A tryptophan on a loop marks one edge of this binding site, an otherwise largely helical surface of an HTH hxlR-type domain-containing protein from the Terrabacteria group. None of the binders described here has been made or tested; their structures and binding effects are all predictions.

The target sequence is: MNSAVDHKECSSLIQDVLKIFSGKWSFLVLAELIQGKRRFNELRRNLGNVNTKGLTDTLRHLEESGMISRKVFPTVPVTVEYKLTEKGKEFHSIFKEMAAWGGKWLP

The starting minibinder, 77 residues long, is: MKEELEKYIEKAKEIIEKAKKTGENKEALKELEALFEMIFEILEEAYNKGNEKDSKLALLYLAIMYELIVDFKKSLQ

In silico complex, binder last:
């Protein structure tokens, strides 16, 4: 149990990381949204030279993964905002703790 | 593999320090993005080969790189 469970749990985390970050700009979008909610063009500008199709695909992927949420406001023109979900915030916290541990203890 | 991962982290720290001196933050972000992608590819390859030890190591270095980038972006507010 202990060895098999530990192995399976680590492999499951790696699978989730690979899935979440499989989009070319996934980590950049997540890193930007940890700063606060953003509109699409704010993301494009802050991420540098990402193209519209690629960013759109990345945002859809992250939304489908439960990492971000999309909110539409009835303004003229329509305003669309993206933010981290609680799942996204918790994922970031786990990565932050792993980074702290790894930075301290990896030879 | 570990030496390669350590080299990428050291390079990232150098890029960040240079950006603090020069103010060339957009170029630094592009370089850091490339380094993250390199570590991600190492993780993906190790995982696809079934190398659990290398996968775990690459995951930890990926997390370290991610946080360096997040901290750098925070400093640019």
């Amino acid at each position: 149990m202990n060895s098999a469970v530990d192995h399976k749990e680590c492999s499951s985390l790696i699978q989730d990381v690979l899935k979440i970050f499989s989009g070319k700009w996934s980590f950049l979008v997540l890193a930007e949204l940890i700063q606060g909610k953003r509109r699409f063009n704010e993301l494009r500008r802050n991420l540098g030279n990402v193209n519209t199709k690629g960013l759109t695909d990345t945002l859809r992927h992250l939304e489908e993964s439960g990492m971000i949420s999309r909110k539409v406001f009835p303004t003229v023109p329509v305003t669309v905002e993206y933010k981290l979900t609680e799942k996204g915030k918790e994922f970031h916290s786990i990565f932050k703790e792993m980074a702290a541990w790894g930075g301290k203890w990896l030879p | 593999m570990k030496e390669e991962l350590e080299k990428y982290i050291e390079k990232a720290k150098e890029i960040i320090e240079k950006a603090k001196k020069t103010g060339e933050n957009k170029e630094a972000l592009k370089e850091l993005e490339a380094l993250f992608e390199m570590i991600f590819e190492i993780l993906e390859e190790a995982y696809n080969k079934g190398n659990e030890k290398d996968s775990k190591l690459a995951l930890l270095y990926l997390a370290i790189m991610y946080e360096l980038i997040v901290d750098f972006k925070k400093s640019l507010q």

The binder lays its second and third helices against hydrophobic target residues such as L18, F21, F27 and F95, near that tryptophan, W25. Each candidate carries substitutions in the binder and is compared with the parent sequence, the best design up to that point.

What happens when L60S, Y66A and E67D shorten side chains along the third helix?

The candidate is predicted to bind about as well as the parent sequence, which stays. S60 loses target M98 and W101, and A66 loses target F21, while D67 adds a salt bridge to target K96. The new charge pair may offset the lost packing.

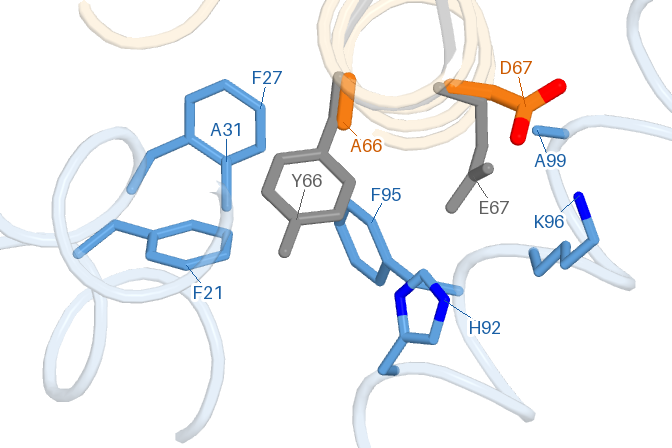
Y66A and E67D near target F21, F95 and K96, with old side chains gray, new ones orange and target residues blue. The close-ups each come from a single predicted structure, whose polar contacts are dashed; the text follows the consensus of the predictions, so the two can differ.

How do E37G, L57Y and L62Q affect binding?

Predicted binding is essentially unchanged, and none is kept. Position 37 only grazes target K24 either way, and Y57 meets target L106 as leucine does. Binder positions 36, 40 and 62 all lose contact with target F21, perhaps balanced by new contacts with target K24 and G48.

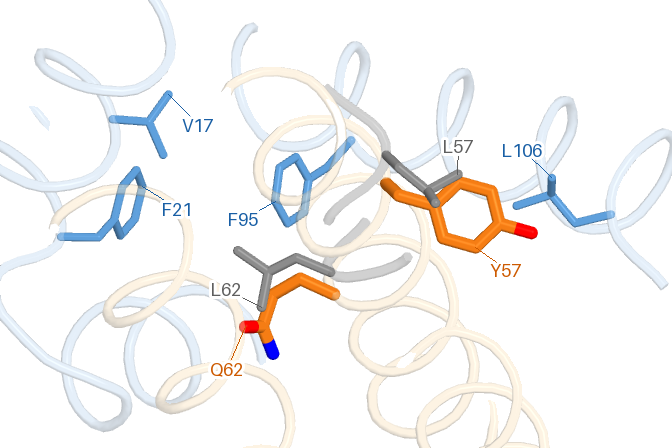
L62Q and L57Y with target V17, F21, F95 and L106.

What about the aromatic substitutions E6W and L59Y?

This pair is predicted to destabilize the complex and is dropped. W6 settles against target P107, while Y59 trades target L13 for I14 and stays beside V17, F95 and M98. Tyrosine may be too bulky or polar for that hydrophobic pocket, though its effect is not isolated.

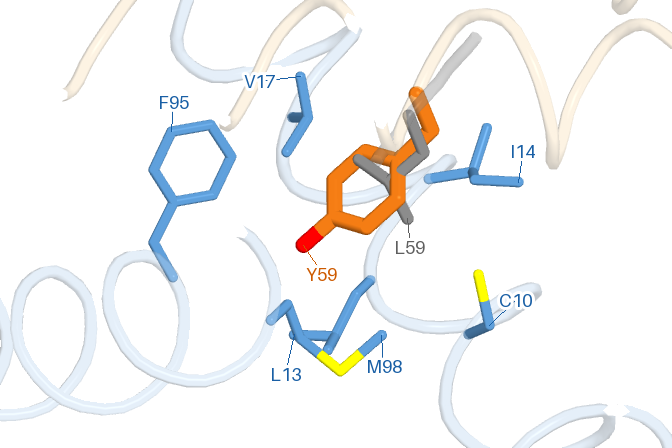
L59Y among target L13, I14, V17, F95 and M98.

How does a candidate with F40Y, I64K and V70H fare?

It is predicted to bind worse, so the parent sequence stands. Y40 adds a hydrogen bond to the backbone of target L18, but K64 loses target G102 and hardly reaches A99, and H70 loses target A31. Polar side chains probably cover these small nonpolar residues poorly.

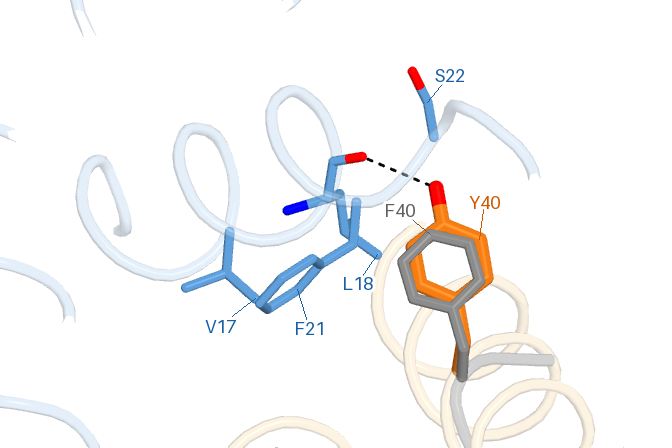
F40Y beside target V17, L18, F21 and S22.

What follows from adding bulk with F36W and A63M?

The added bulk is predicted to destabilize the complex and is not retained. W36 meets the same target residues as phenylalanine, F21 and F27. M63 loses target A99, and binder L59 loses target F95 and M98, suggesting that methionine crowds a spot where alanine fits closely.

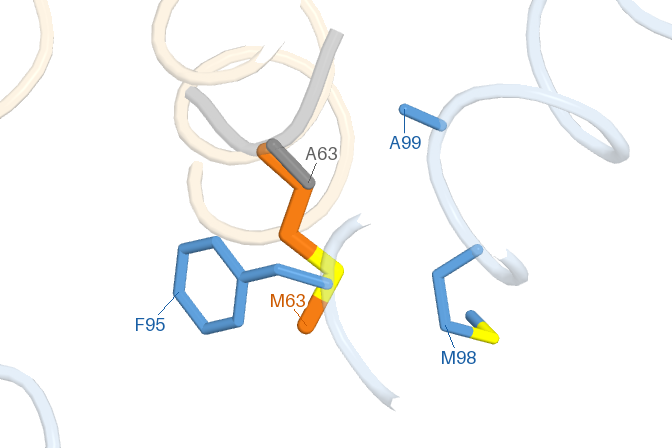
A63M facing target F95, M98 and A99.

What does pairing E33L with L60S do?

The pair is predicted to bind worse and is set aside. L33 exchanges target F27 for W25, while S60 gives up most of leucine's contact with target M98, W101 and L106. L60S also appears in an earlier neutral candidate, so it cannot confidently take the blame alone.

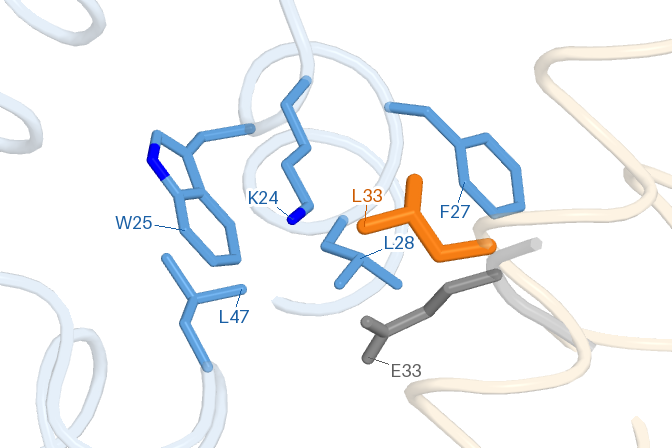
E33L near target W25, F27 and L28.

What if E33K and D71N replace acidic side chains?

The candidate is predicted to bind better and becomes the parent sequence. K33 keeps target F27 and L28 and adds W25, while N71, like the aspartate before it, has no lasting target contact. Lysine's long, positively tipped chain may suit the aromatic surroundings, but either substitution could contribute.

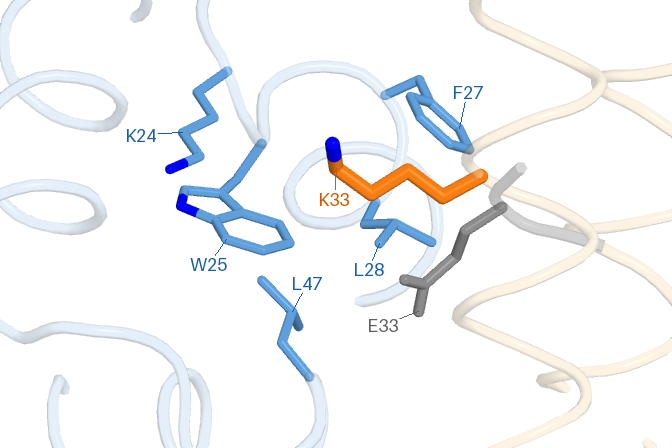
E33K near target K24, W25, F27 and L28.

Where do E37Y, E44N and V70A lead?

Together they are predicted to destabilize the complex greatly, and they are discarded. Y37 gains hydrogen bonds to the target backbone at F21 and G23, and N44 still touches target L18. However, A70 loses target H92 and nearly loses A31, and binder K33 loses target L28. The lost packing may outweigh the added hydrogen bonds.

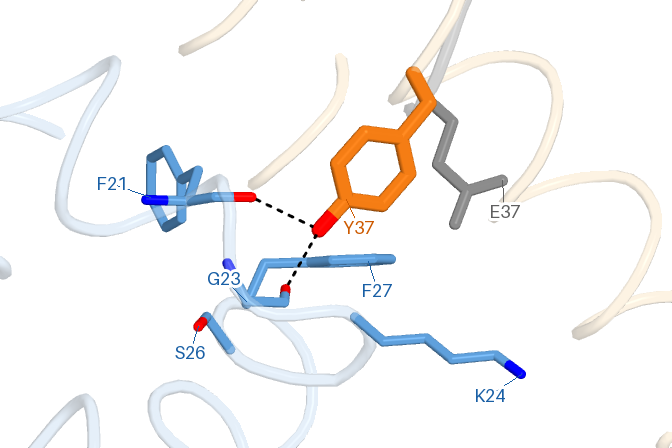
E37Y beside target F21, G23, K24 and F27.

What does E67M do by itself?

It is predicted to stabilize the complex and joins the parent sequence. Methionine keeps glutamate's contacts with target K96 and A99 and also reaches H92, to which binder Y66 now hydrogen-bonds. A flexible nonpolar chain seems to suit this helix face better than an acid, despite the neighboring lysine.

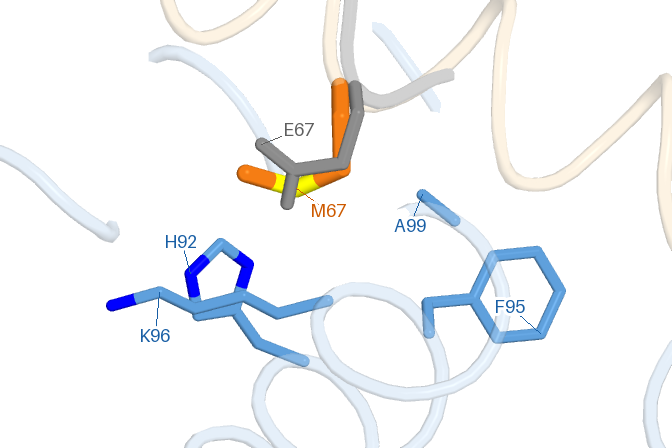
E67M against target H92, F95, K96 and A99.

How does the complex respond to Y66L, I69Y and V70W?

This candidate is predicted to bind far worse and goes no further. In the parent sequence, these positions cover target F21, F27, A31, H92 and F95. The altered binder cannot be placed reliably on the target, so crowding by the new rings is only a guess.

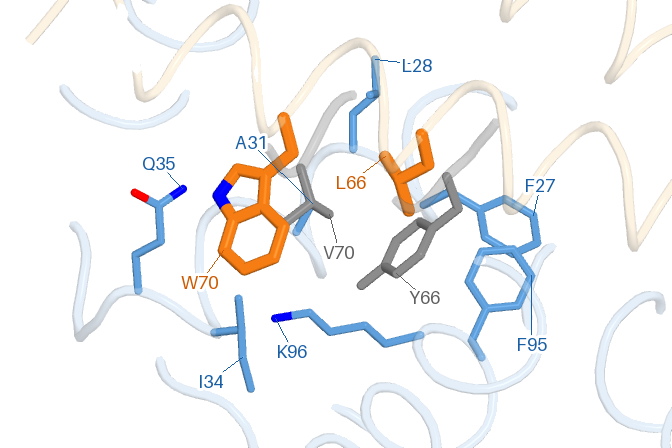
Y66L and V70W with target F27, A31, I34 and F95.

Does K33Q make a difference?

Predicted binding stays about level, and the parent sequence keeps lysine. Glutamine still lies against target F27 and L28 and replaces packing against W25 with a hydrogen bond. A positive charge therefore seems unnecessary here.

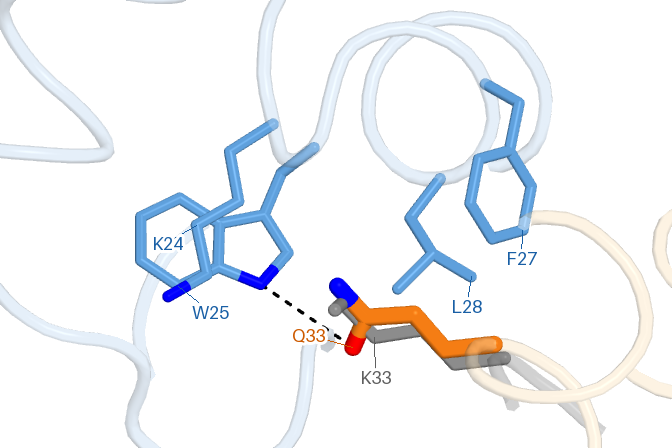
K33Q near target W25, F27 and L28.

What comes of combining E44K, L60I and I64M?

The combination is predicted to bind better, and all three enter the parent sequence. Their target partners are unchanged: L18 for position 44, W101 and L106 for 60, and A99 and G102 for 64. The contacts do not explain the gain, which might reflect fit or overall charge.

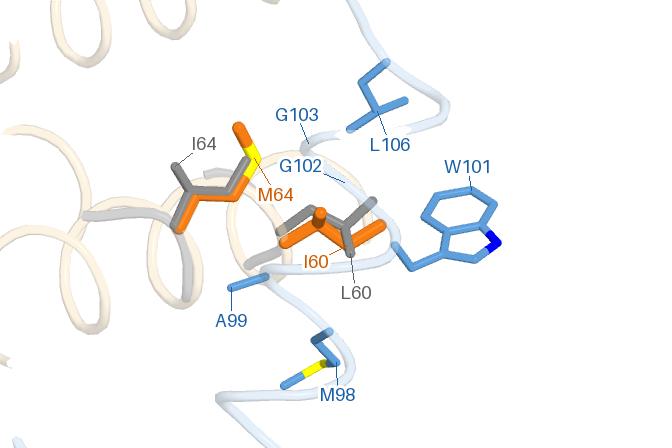
L60I and I64M beside target A99, W101, G102 and L106.

Does E4I, on the first helix, matter?

It is predicted to leave the complex about as stable as before and is not adopted. Neither side chain makes a persistent contact with the target.

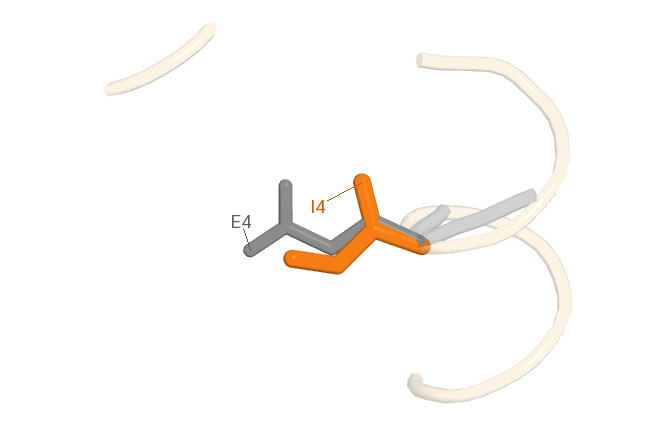
E4I, with no target residue close enough to draw.

What is the effect of F36L, Y66A and M67E?

They are predicted to destabilize the complex, so the parent sequence is retained. L36 loses target F21, and A66 loses both F21 and H92. E67 hydrogen-bonds to target H92 instead of packing against it. Undoing the favorable methionine probably contributes, and removing the aromatic rings may add to the cost.

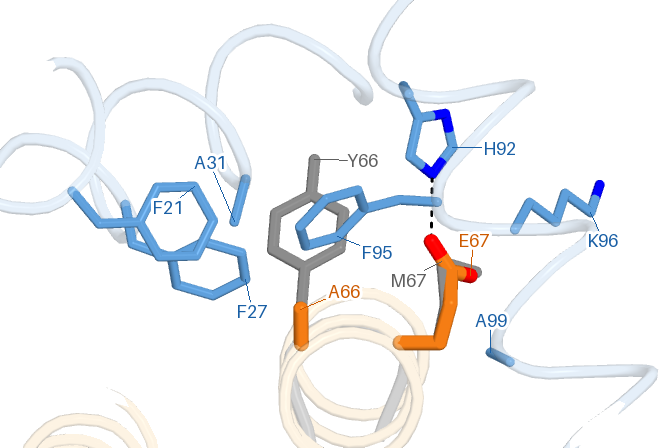
Y66A and M67E near target F21, H92, F95 and K96.

How do L29Y, K33L and M64L compare with the parent sequence?

With them the binder is predicted to bind worse, and they are left out. Y29 gains target L47, but L33 loses target L28 and L64 loses target G102. Binder K2 also loses its hydrogen bond to the backbone of target L106. Any of these losses could matter.

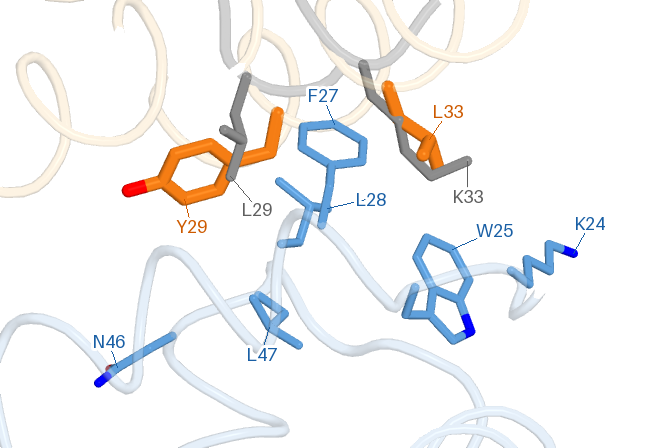
K33L and L29Y with target W25, F27, L28 and L47.

What happens with M64V and Q77Y?

The pair is predicted to destabilize the complex and is not carried forward. Y77, at the binder's tail, swaps a hydrogen bond to target Q35 for bonds to E32 and N46. The shorter V64 misses target G102, and binder K2 again loses its hydrogen bond, which may outweigh the gains at the tail.

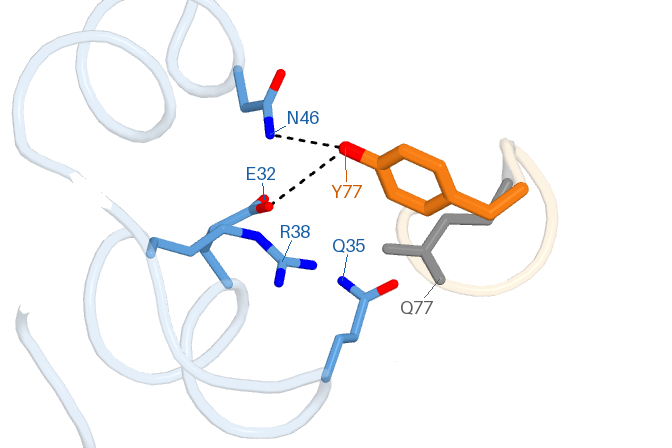
Q77Y among target E32, Q35, R38 and N46.

The best design overall carries E33K, E44K, L60I, I64M, E67M and D71N. It is predicted to bind far better than the starting design, with a confidently modelled interface.

Its sequence is: MKEELEKYIEKAKEIIEKAKKTGENKEALKELKALFEMIFEILKEAYNKGNEKDSKLALIYLAMMYMLIVNFKKSLQ

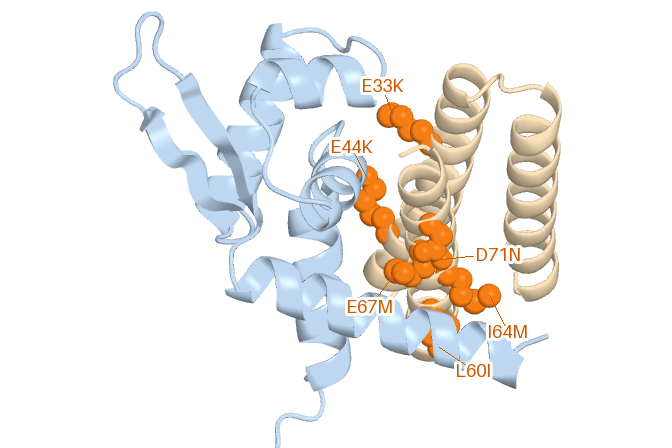
The final complex, with the target pale blue, the binder pale orange and side chains that differ from the start as orange spheres.

What, then, does this target want from a binder?

The predictions favor a mostly hydrophobic face with polar edges. On the second helix, binder F36, F40, L43 and Y47 cover target I14, L18, F21 and F27. Binder position 33 does best with a long, polar-tipped chain, lysine or glutamine, beside target W25.

On the third helix, the clearest preference is for methionine at 67, against target H92, K96 and A99. The other preferences come from combined substitutions and are less certain: leucine at 59, a small alanine at 63, isoleucine or leucine at 60, methionine or isoleucine at 64 to reach target G102, tyrosine at 66 and valine at 70. At the edge, binder K73 keeps a salt bridge with target E32.

The predictions argue against extra bulk at binder positions 59 and 63, leucine at 33, side chains at 64 that miss target G102, and shrinking or enlarging V70. New hydrogen bonds repeatedly fail to rescue candidates that also give up packing.